Biochemist: The target is the putative cysteine protease YraA: MTAAASLQGVKVAILVADLFEQAELAEPRKALEAAGAQTVVVSPKAGEVQGLNHVQPGDTFKVDLSLADANAADFDALLLPGGVVNADALRTDPKAQEFARQIDRNGKPIAVICHGGWLLVSAGLASGHTLTSWPSLQDDIKNAGGTWVDREVVEDGNWISSRKPDDIPAFNRVLVERLARVH

The starting binder is a nanobody: QVQLVETGGGLVQPGGSLRLSCTASGFTFGNSLMNWVRQAPGKGLEWLSLIFKNGIFTSYADSVKGRFTISRDNAKNTLYLQMNSLQPDDTAVYFCARPGENILPFNPETYGHWGQGTQVTVSS

Folding the sequences together gives this model.
């Protein structure tokens, strides 16, 4: 089985601000770590970040590395959880935009779900890509030169995208399989 | 520099309603996530509700869900809390608050910007 223990040595950045959709961090992290990967929570803030269960308070999560100190070359992949407040904060942060650009420039997988794609739009990376997202991002993606499709999971080049928490099992499968192929 | 001024408190009978207002200045109100918090006599701070800058995303503590409604008018730099079906244990000083950077959104002990508060007393 290529998924079991096949991601030893793989290091994945999880980029979040406060008020992200908790399942979209926690479930992919669980799948990646079960396969042997290391995950690193990267955030513009220090200390902890606050998750949401839809619109209600979730857990807090330790920030492992400040975005200001993060070096994109140290990571094999980038995970972008959604949550409208989280995604809005990240898309307006020049350091978050540059971190995403550097991961993309290095050809590393970017796994993005729900509203997480707003960062990719604001960073100017969406042009020429086919992806999915939370449905409300359709116009943003199209206006940025991307192609939006309504699918559970879309793999296009180095990008893996999904729409919502219900898609996480498919998202995790494609992400783990993709990372296993390159390691 | 940041100023938050709460009004609209008062004495009300059980089952009654009040509408609180919070007028903001010294920051770009329309870009800020805003909160309502209360402190009952002898108690710690209790987070009640938050509202995102566009007014659409809101969250409520279980203790007030269904009875209280947060809203905002960005053109007037004003935050509101409509309080219905008030009960004696809603008696408290009510504050509006703005979270700063590096705070926990649902933990009022971490907030850095507060109003002076407005007293709500629910009593027969």
């Amino acid at each position: 089985m290529t998924a079991a223990a096949s991601l030893q040595g793989v290091k994945v950045a999880i980029l979040v601000a406060d008020l992200f959709e908790q399942a979209e961090l926690a479930e992919p992290r669980k799948a990646l770590e079960a396969a042997g990967a290391q995950t690193v929570v990267v955030s513009p803030k220090a200390g902890e970040v606050q998750g949401l269960n839809h619109v209600q308070p979730g857990d807090t999560f330790k920030v492992d590395l400040s975005l200001a100190d993060a070096n994109a070359a140290d990571f094999d992949a980038l995970l972008l959880p959604g949550g409208v407040v989280n995604a809005d904060a990240l898309r307006t942060d020049p350091k978050a935009q540059e971190f995403a650009r550097q991961i993309d420039r290095n050809g590393k997988p970017i796994a993005v779900i729900c509203h997480g794609g707003w960062l990719l739009v604001s960073a100017g990376l969406a042009s020429g890509h086919t992806l999915t997202s939370w449905p409300s991002l359709q116009d943003d993606i199209k206006n940025a030169g991307g192609t939006w499709v309504d699918r559970e999971v879309v793999e296009d080049g180095n990008w893996i995208s999904s729409r919502k928490p219900d898609d996480i099992p498919a998202f995790n499968r494609v992400l783990v399989e993709r990372l296993a192929r390159v390691h | 520099q940041v100023q938050l001024v709460e009004t609209g408190g008062g004495l009300v009978q059980p089952g009654g309603s009040l509408r609180l207002s919070c007028t903001a200045s010294g920051f770009t109100f329309g870009n800020s996530l805003m909160n309502w918090v209360r402190q009952a006599p002898g108690k710690g701070l209790e987070w009640l509700s938050l509202i995102f800058k566009n007014g659409i995303f809101t969250s409520y503590a279980d203790s007030v869900k269904g009875r209280f409604t947060i809203s905002r008018d960005n053109a007037k730099n004003t935050l509101y809390l409509q309080m219905n079906s008030l009960q004696p244990d809603d008696t408290a000083v009510y504050f509006c608050a703005r979270p700063g950077e590096n705070i926990l959104p649902f933990n009022p002990e971490t907030y850095g910007h507060w109003g002076q508060g407005t007293q709500v007393t629910v009593s027969s």

How does it sit on the target?

Structural biologist: It uses mainly CDR2 and CDR3. Numbering each chain sequentially, CDR2 puts Phe52 against the target's Val85 and Asp88, while Lys53 forms a salt bridge with that aspartate. Phe57 covers a hydrophobic target patch of Leu52, Val55, Val84 and Val85, and Ser59 hydrogen-bonds to the Val55 backbone.

In CDR3, Asn102 hydrogen-bonds to the backbone of target Ala46, and the Ile103 backbone bonds to target Lys45. Leu104 lies against the target's Glu48 and Thr60, Pro105 against its Asp18, Leu19 and Gln50, and Phe106 against its Leu19, Gln50, Leu52 and Pro57. All the structures and binding effects here, however plausible, are computed rather than measured.

Biochemist: With that as the baseline, what does Phe106Ile do in the binder?

Structural biologist: The mutant ranks far worse. The phenylalanine ring spans target Leu19, Gln50, Leu52 and Pro57, whereas with isoleucine the nanobody cannot be placed reliably. Isoleucine is hydrophobic too, so the site probably needs the reach and flat face of a ring.

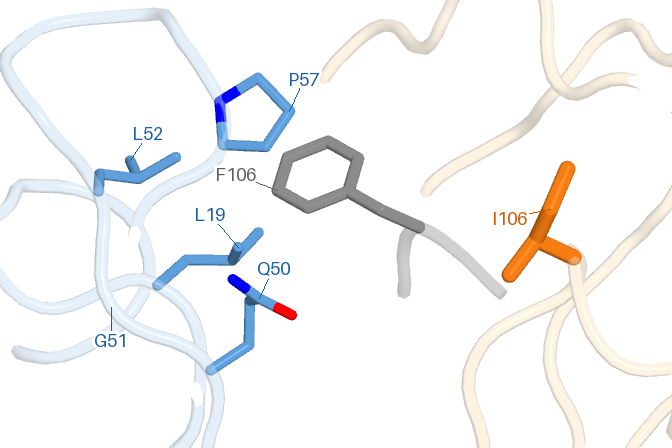
Phe106Ile is overlaid on the earlier pose, with the old side chain gray, the new one orange, and target Leu19, Gln50, Leu52 and Pro57 blue. Each close-up shows one of several predicted models, with close polar atoms joined by dashes; only those that persist from model to model count as bonds in the text.

Biochemist: What about Ser59Met in CDR2?

Structural biologist: It is a much poorer predicted binder. Serine's small hydroxyl bonds to the backbone of target Val55. Methionine cannot replace that bond and may be too long for the space, though the mutant has no dependable pose in which to check. Serine stays.

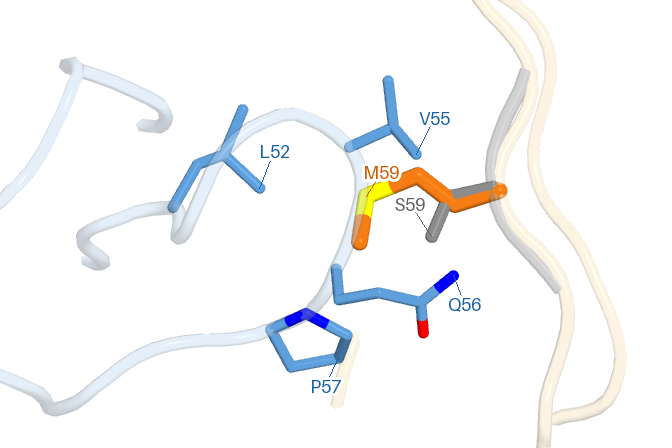
Ser59Met is superimposed on the earlier pose beside target Leu52, Val55, Gln56 and Pro57.

Biochemist: And Pro105Asn in CDR3?

Structural biologist: That is predicted to be severely damaging. Proline fits against target Asp18, Leu19 and Gln50, and with asparagine no convincing arrangement emerges. Proline both restrains the backbone and offers a compact nonpolar surface, and either property could matter here.

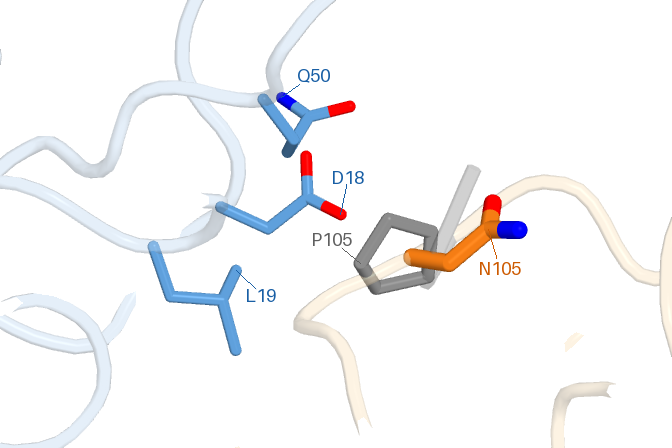
Pro105Asn is laid over the earlier pose near target Asp18, Leu19 and Gln50.

Biochemist: How does Thr58Ile fare?

Structural biologist: The modelled interface improves greatly, and this mutant becomes the baseline. The contacts don't explain why, since threonine and isoleucine both only graze target Val55. The position lies between the binder's Phe57 and Ser59, so an effect on how CDR2 presents them is conceivable, but that is conjecture.

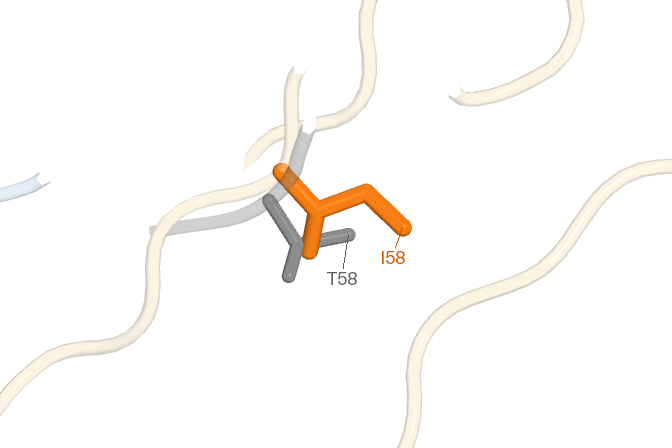
Thr58Ile is shown with no target residue near enough to draw.

Biochemist: With Ile58 in place, what happens with Pro105Thr?

Structural biologist: It ranks far below the baseline. Proline's packing against target Asp18, Leu19 and Gln50 gives way to an uncertain placement of the whole binder. Threonine is similar in size, which suggests that filling roughly the same volume is not enough.

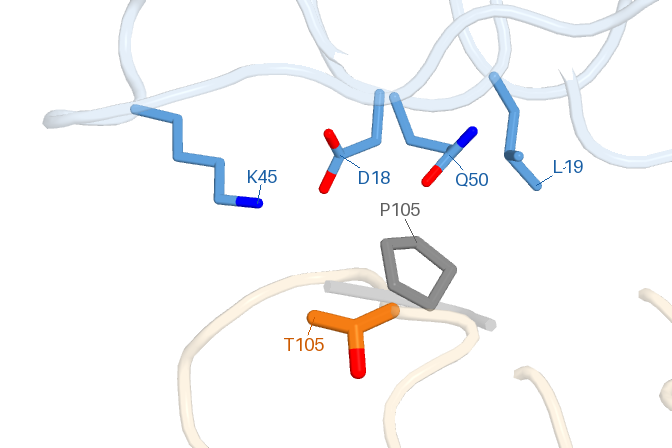
Pro105Thr appears with target Asp18, Leu19, Lys45 and Gln50.

Biochemist: And Pro105Gly?

Structural biologist: The modelled interface deteriorates sharply, leaving no trustworthy pose. Glycine has no side chain to lay against target Leu19 and its neighbours, and it allows the backbone the most freedom. It plausibly gives up both the packing and the loop shape that proline supplies.

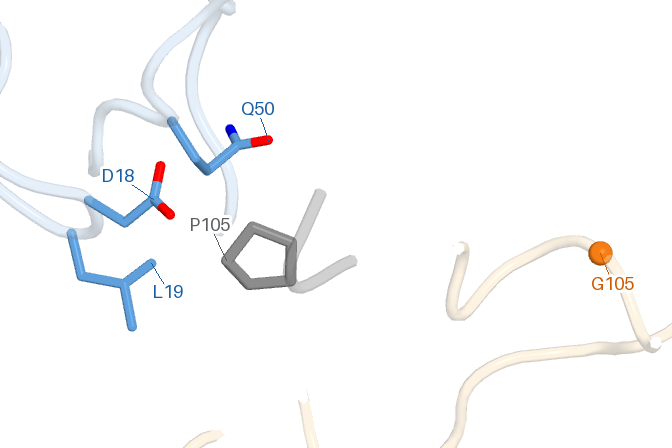
Pro105Gly is overlaid on the earlier pose beside target Asp18, Leu19 and Gln50.

Biochemist: What does Phe106Ile do on the Ile58 background?

Structural biologist: It again ranks far worse. Without the ring across target Leu19, Gln50, Leu52 and Pro57, the binding mode is unresolved. Whatever Ile58 contributes in CDR2 does not seem to compensate for this loss in CDR3.

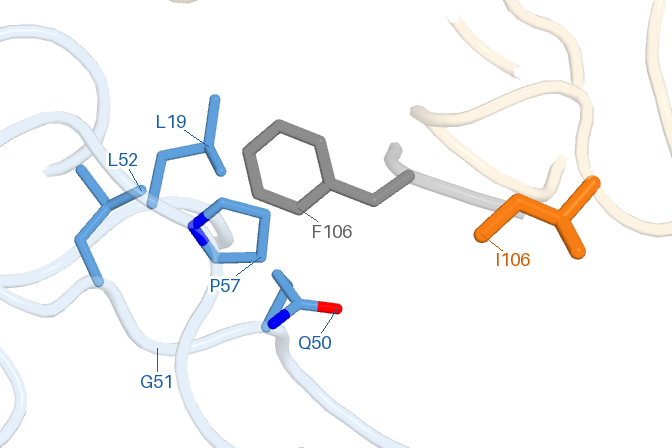
Phe106Ile is superimposed on the earlier pose among target Leu19, Gln50, Leu52 and Pro57.

Biochemist: How about Pro105Trp?

Structural biologist: This is a far poorer predicted binder, so proline stays. Tryptophan offers plenty of nonpolar surface, yet no reliable fit replaces proline's contact with target Asp18, Leu19 and Gln50. As with the smaller replacements, losing proline's particular shape is a likely cause, and bulk may add to the problem.

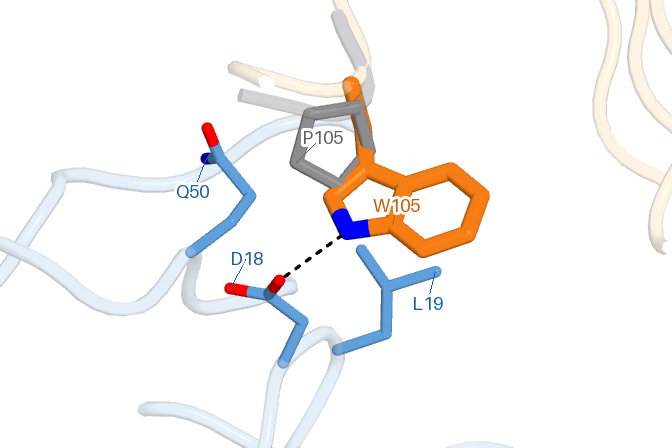
Pro105Trp is drawn with target Asp18, Leu19 and Gln50.

Biochemist: What comes of Ile103Gly, in the same loop?

Structural biologist: It is predicted to be advantageous and joins Ile58 in the baseline. The hydrogen bond to target Lys45 comes from the backbone, so it survives removal of the side chain. Meanwhile, the binder's Asn102 gains packing against target Ala46, and Leu104 against target Val49. Glycine's flexibility may let those neighbours settle closer.

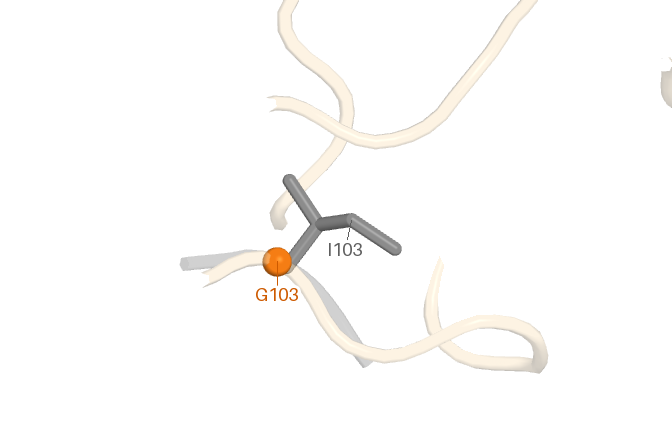
Ile103Gly is shown with no target residue within drawing range.

Biochemist: And Pro105Tyr on that baseline?

Structural biologist: The mutant ranks much lower. Tyrosine still meets target Asp18 and Leu19 but loses Gln50. Other contacts go too: binder Leu33 with target Leu19, binder Ile56 with target Val84, and binder Leu104 with target Val49. Those losses involve every CDR, suggesting that the mutation disturbs how the whole nanobody sits.

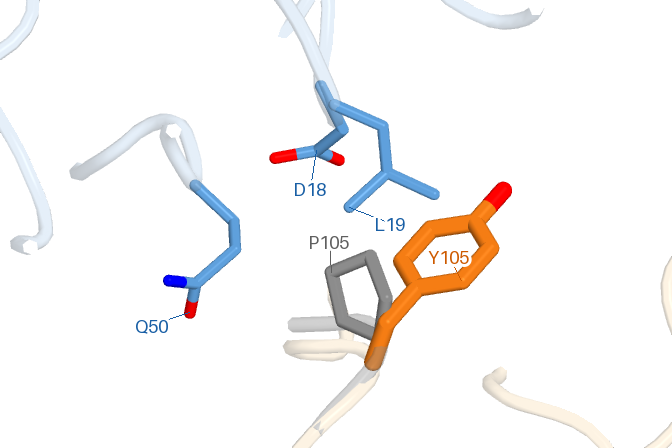
Pro105Tyr appears beside target Asp18, Leu19 and Gln50.

Biochemist: Back in CDR2, what does Phe52Tyr do?

Structural biologist: It gives a better predicted binder and is carried forward with Ile58 and Gly103. The ring keeps its packing against Val85 and Asp88, in a helical part of the target, and the tyrosine adds a hydrogen bond to Asp88. Binder Phe57 also gains contact with target Leu19. A hydroxyl is a good partner for aspartate, so the benefit probably comes from adding a polar interaction while preserving the fit.

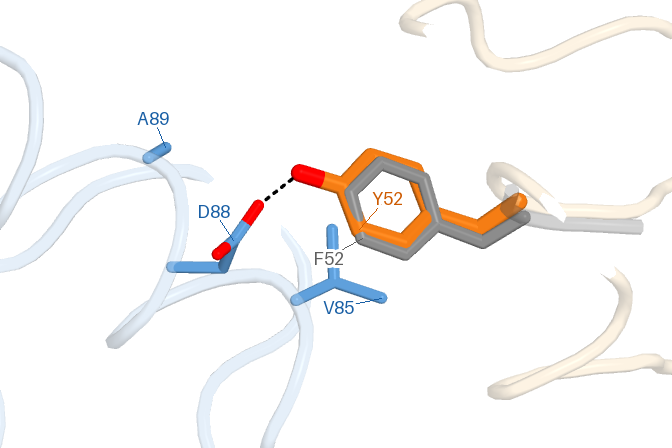
Phe52Tyr is shown with target Val85, Asp88 and Ala89.

Biochemist: What about Leu33Pro in CDR1?

Structural biologist: The modelled interface deteriorates, and leucine is retained. Leucine rests against target Leu19, whereas proline makes no consistent contact. Binder Tyr52 picks up Leu19 but loses its packing and hydrogen bond with target Asp88, which binder Ile56 now touches. Phe57 also leaves target Val84. Leu33 may therefore help position CDR2 as well as touching the target itself.

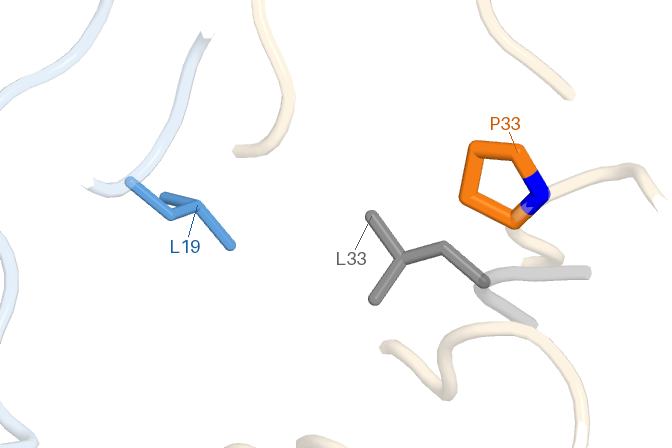
Leu33Pro is drawn next to target Leu19.

Biochemist: How does Pro105Tyr fare with Tyr52 present?

Structural biologist: It ranks worse than this baseline too. Of proline's target partners, tyrosine keeps only Leu19, giving up Asp18 and Gln50. Binder Phe57 loses target Leu19, and binder Leu104 loses target Val49. Again, an aromatic ring seems unable to reproduce the fit of proline.

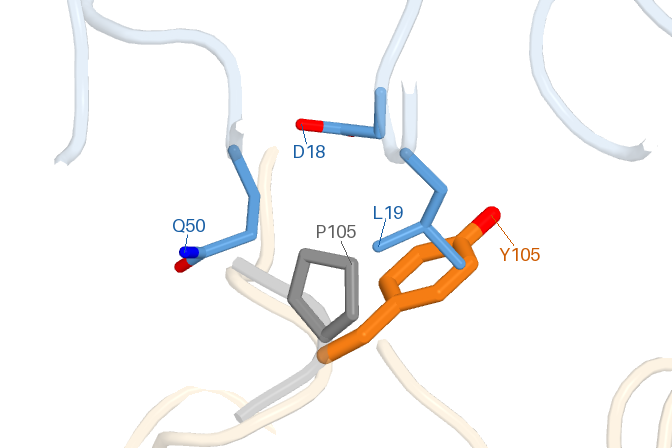
Pro105Tyr is pictured with target Asp18, Leu19 and Gln50.

Biochemist: And Phe106Tyr?

Structural biologist: That is predicted to be tolerated, with about the same ranking, so the baseline keeps phenylalanine. Tyrosine covers the same target residues, Leu19, Gln50, Leu52 and Pro57, and its hydroxyl gains no hydrogen bond to the target. Set beside the isoleucine mutants, this points to the aromatic ring as the important feature.

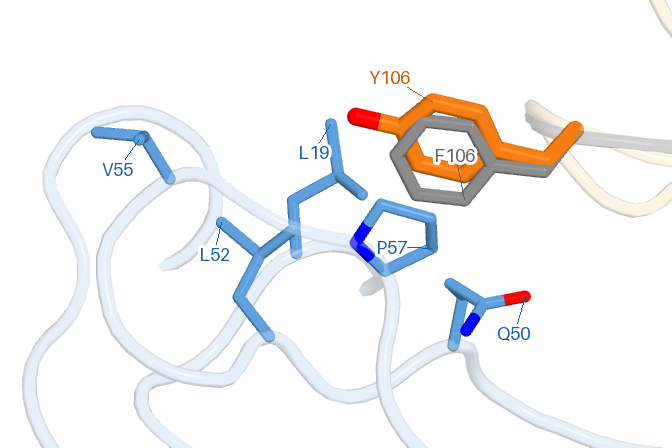
Phe106Tyr appears among target Leu19, Gln50, Leu52, Val55 and Pro57.

Biochemist: What happens with Leu104Asn?

Structural biologist: It ranks about level with the baseline and is not adopted. Leucine lies across the target's strand residues Glu48, Val49 and Thr60. Asparagine instead packs against target Gln50 and hydrogen-bonds to it, while binder Pro105 loses its own contact with that glutamine. The new polar interaction may roughly offset the lost packing.

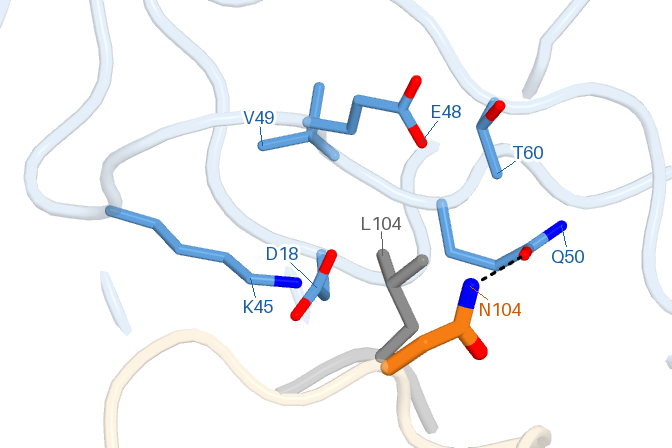
Leu104Asn is shown with target residues including Glu48, Val49, Gln50 and Thr60.

Biochemist: And Ile58Lys?

Structural biologist: Predicted binding is essentially unchanged, and isoleucine stays. Lysine, like isoleucine, only brushes target Val55. Since a charged, unbranched side chain does about as well, isoleucine's advantage over threonine is hard to attribute to hydrophobic packing on the target. It remains unexplained.

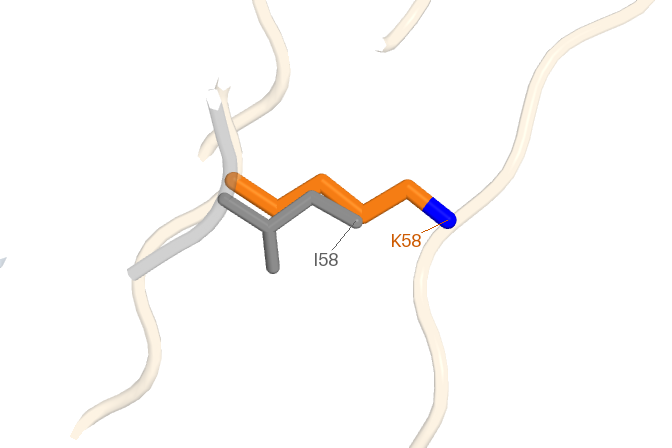
Ile58Lys is pictured with no target residue close enough to include.

Biochemist: Which design ranks highest overall?

Structural biologist: The baseline carrying Phe52Tyr, Thr58Ile and Ile103Gly, with the Phe106Tyr, Leu104Asn and Ile58Lys mutants about level with it. It ranks far better than the start, and its interface is predicted with confidence. Its sequence is: QVQLVETGGGLVQPGGSLRLSCTASGFTFGNSLMNWVRQAPGKGLEWLSLIYKNGIFISYADSVKGRFTISRDNAKNTLYLQMNSLQPDDTAVYFCARPGENGLPFNPETYGHWGQGTQVTVSS

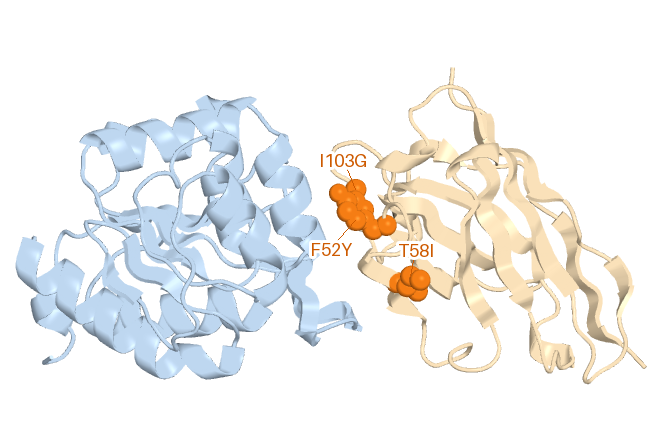
The whole final complex is shown with the target pale blue, the binder pale orange, and the side chains changed by Phe52Tyr, Thr58Ile and Ile103Gly marked as orange spheres.

Biochemist: So what does this target want from a binder?

Structural biologist: The predictions favor a closely fitting CDR3 over the target's Leu19 and Gln50, with proline at binder position 105 and an aromatic ring, phenylalanine or tyrosine, at 106. Position 103 bonds through its backbone and does better as glycine than isoleucine, while 104 accepts leucine or asparagine.

In CDR2, they favor Tyr52 for packing and hydrogen bonding at target Asp88, and a small Ser59 against the target's Val55 backbone. Position 58 prefers isoleucine to threonine, with lysine a comparable substitute for isoleucine. The binder's Lys53 salt bridge, the hydrophobic packing of Ile56 and Phe57, and the Asn102 hydrogen bond also belong to the modelled interface, though no mutant tests them directly. In CDR1, Leu33 supplies nonpolar contact with target Leu19.

The changes to avoid, on these predictions, are replacing the binder's Pro105, trading the ring at 106 for isoleucine, and putting methionine at 59 or proline at 33.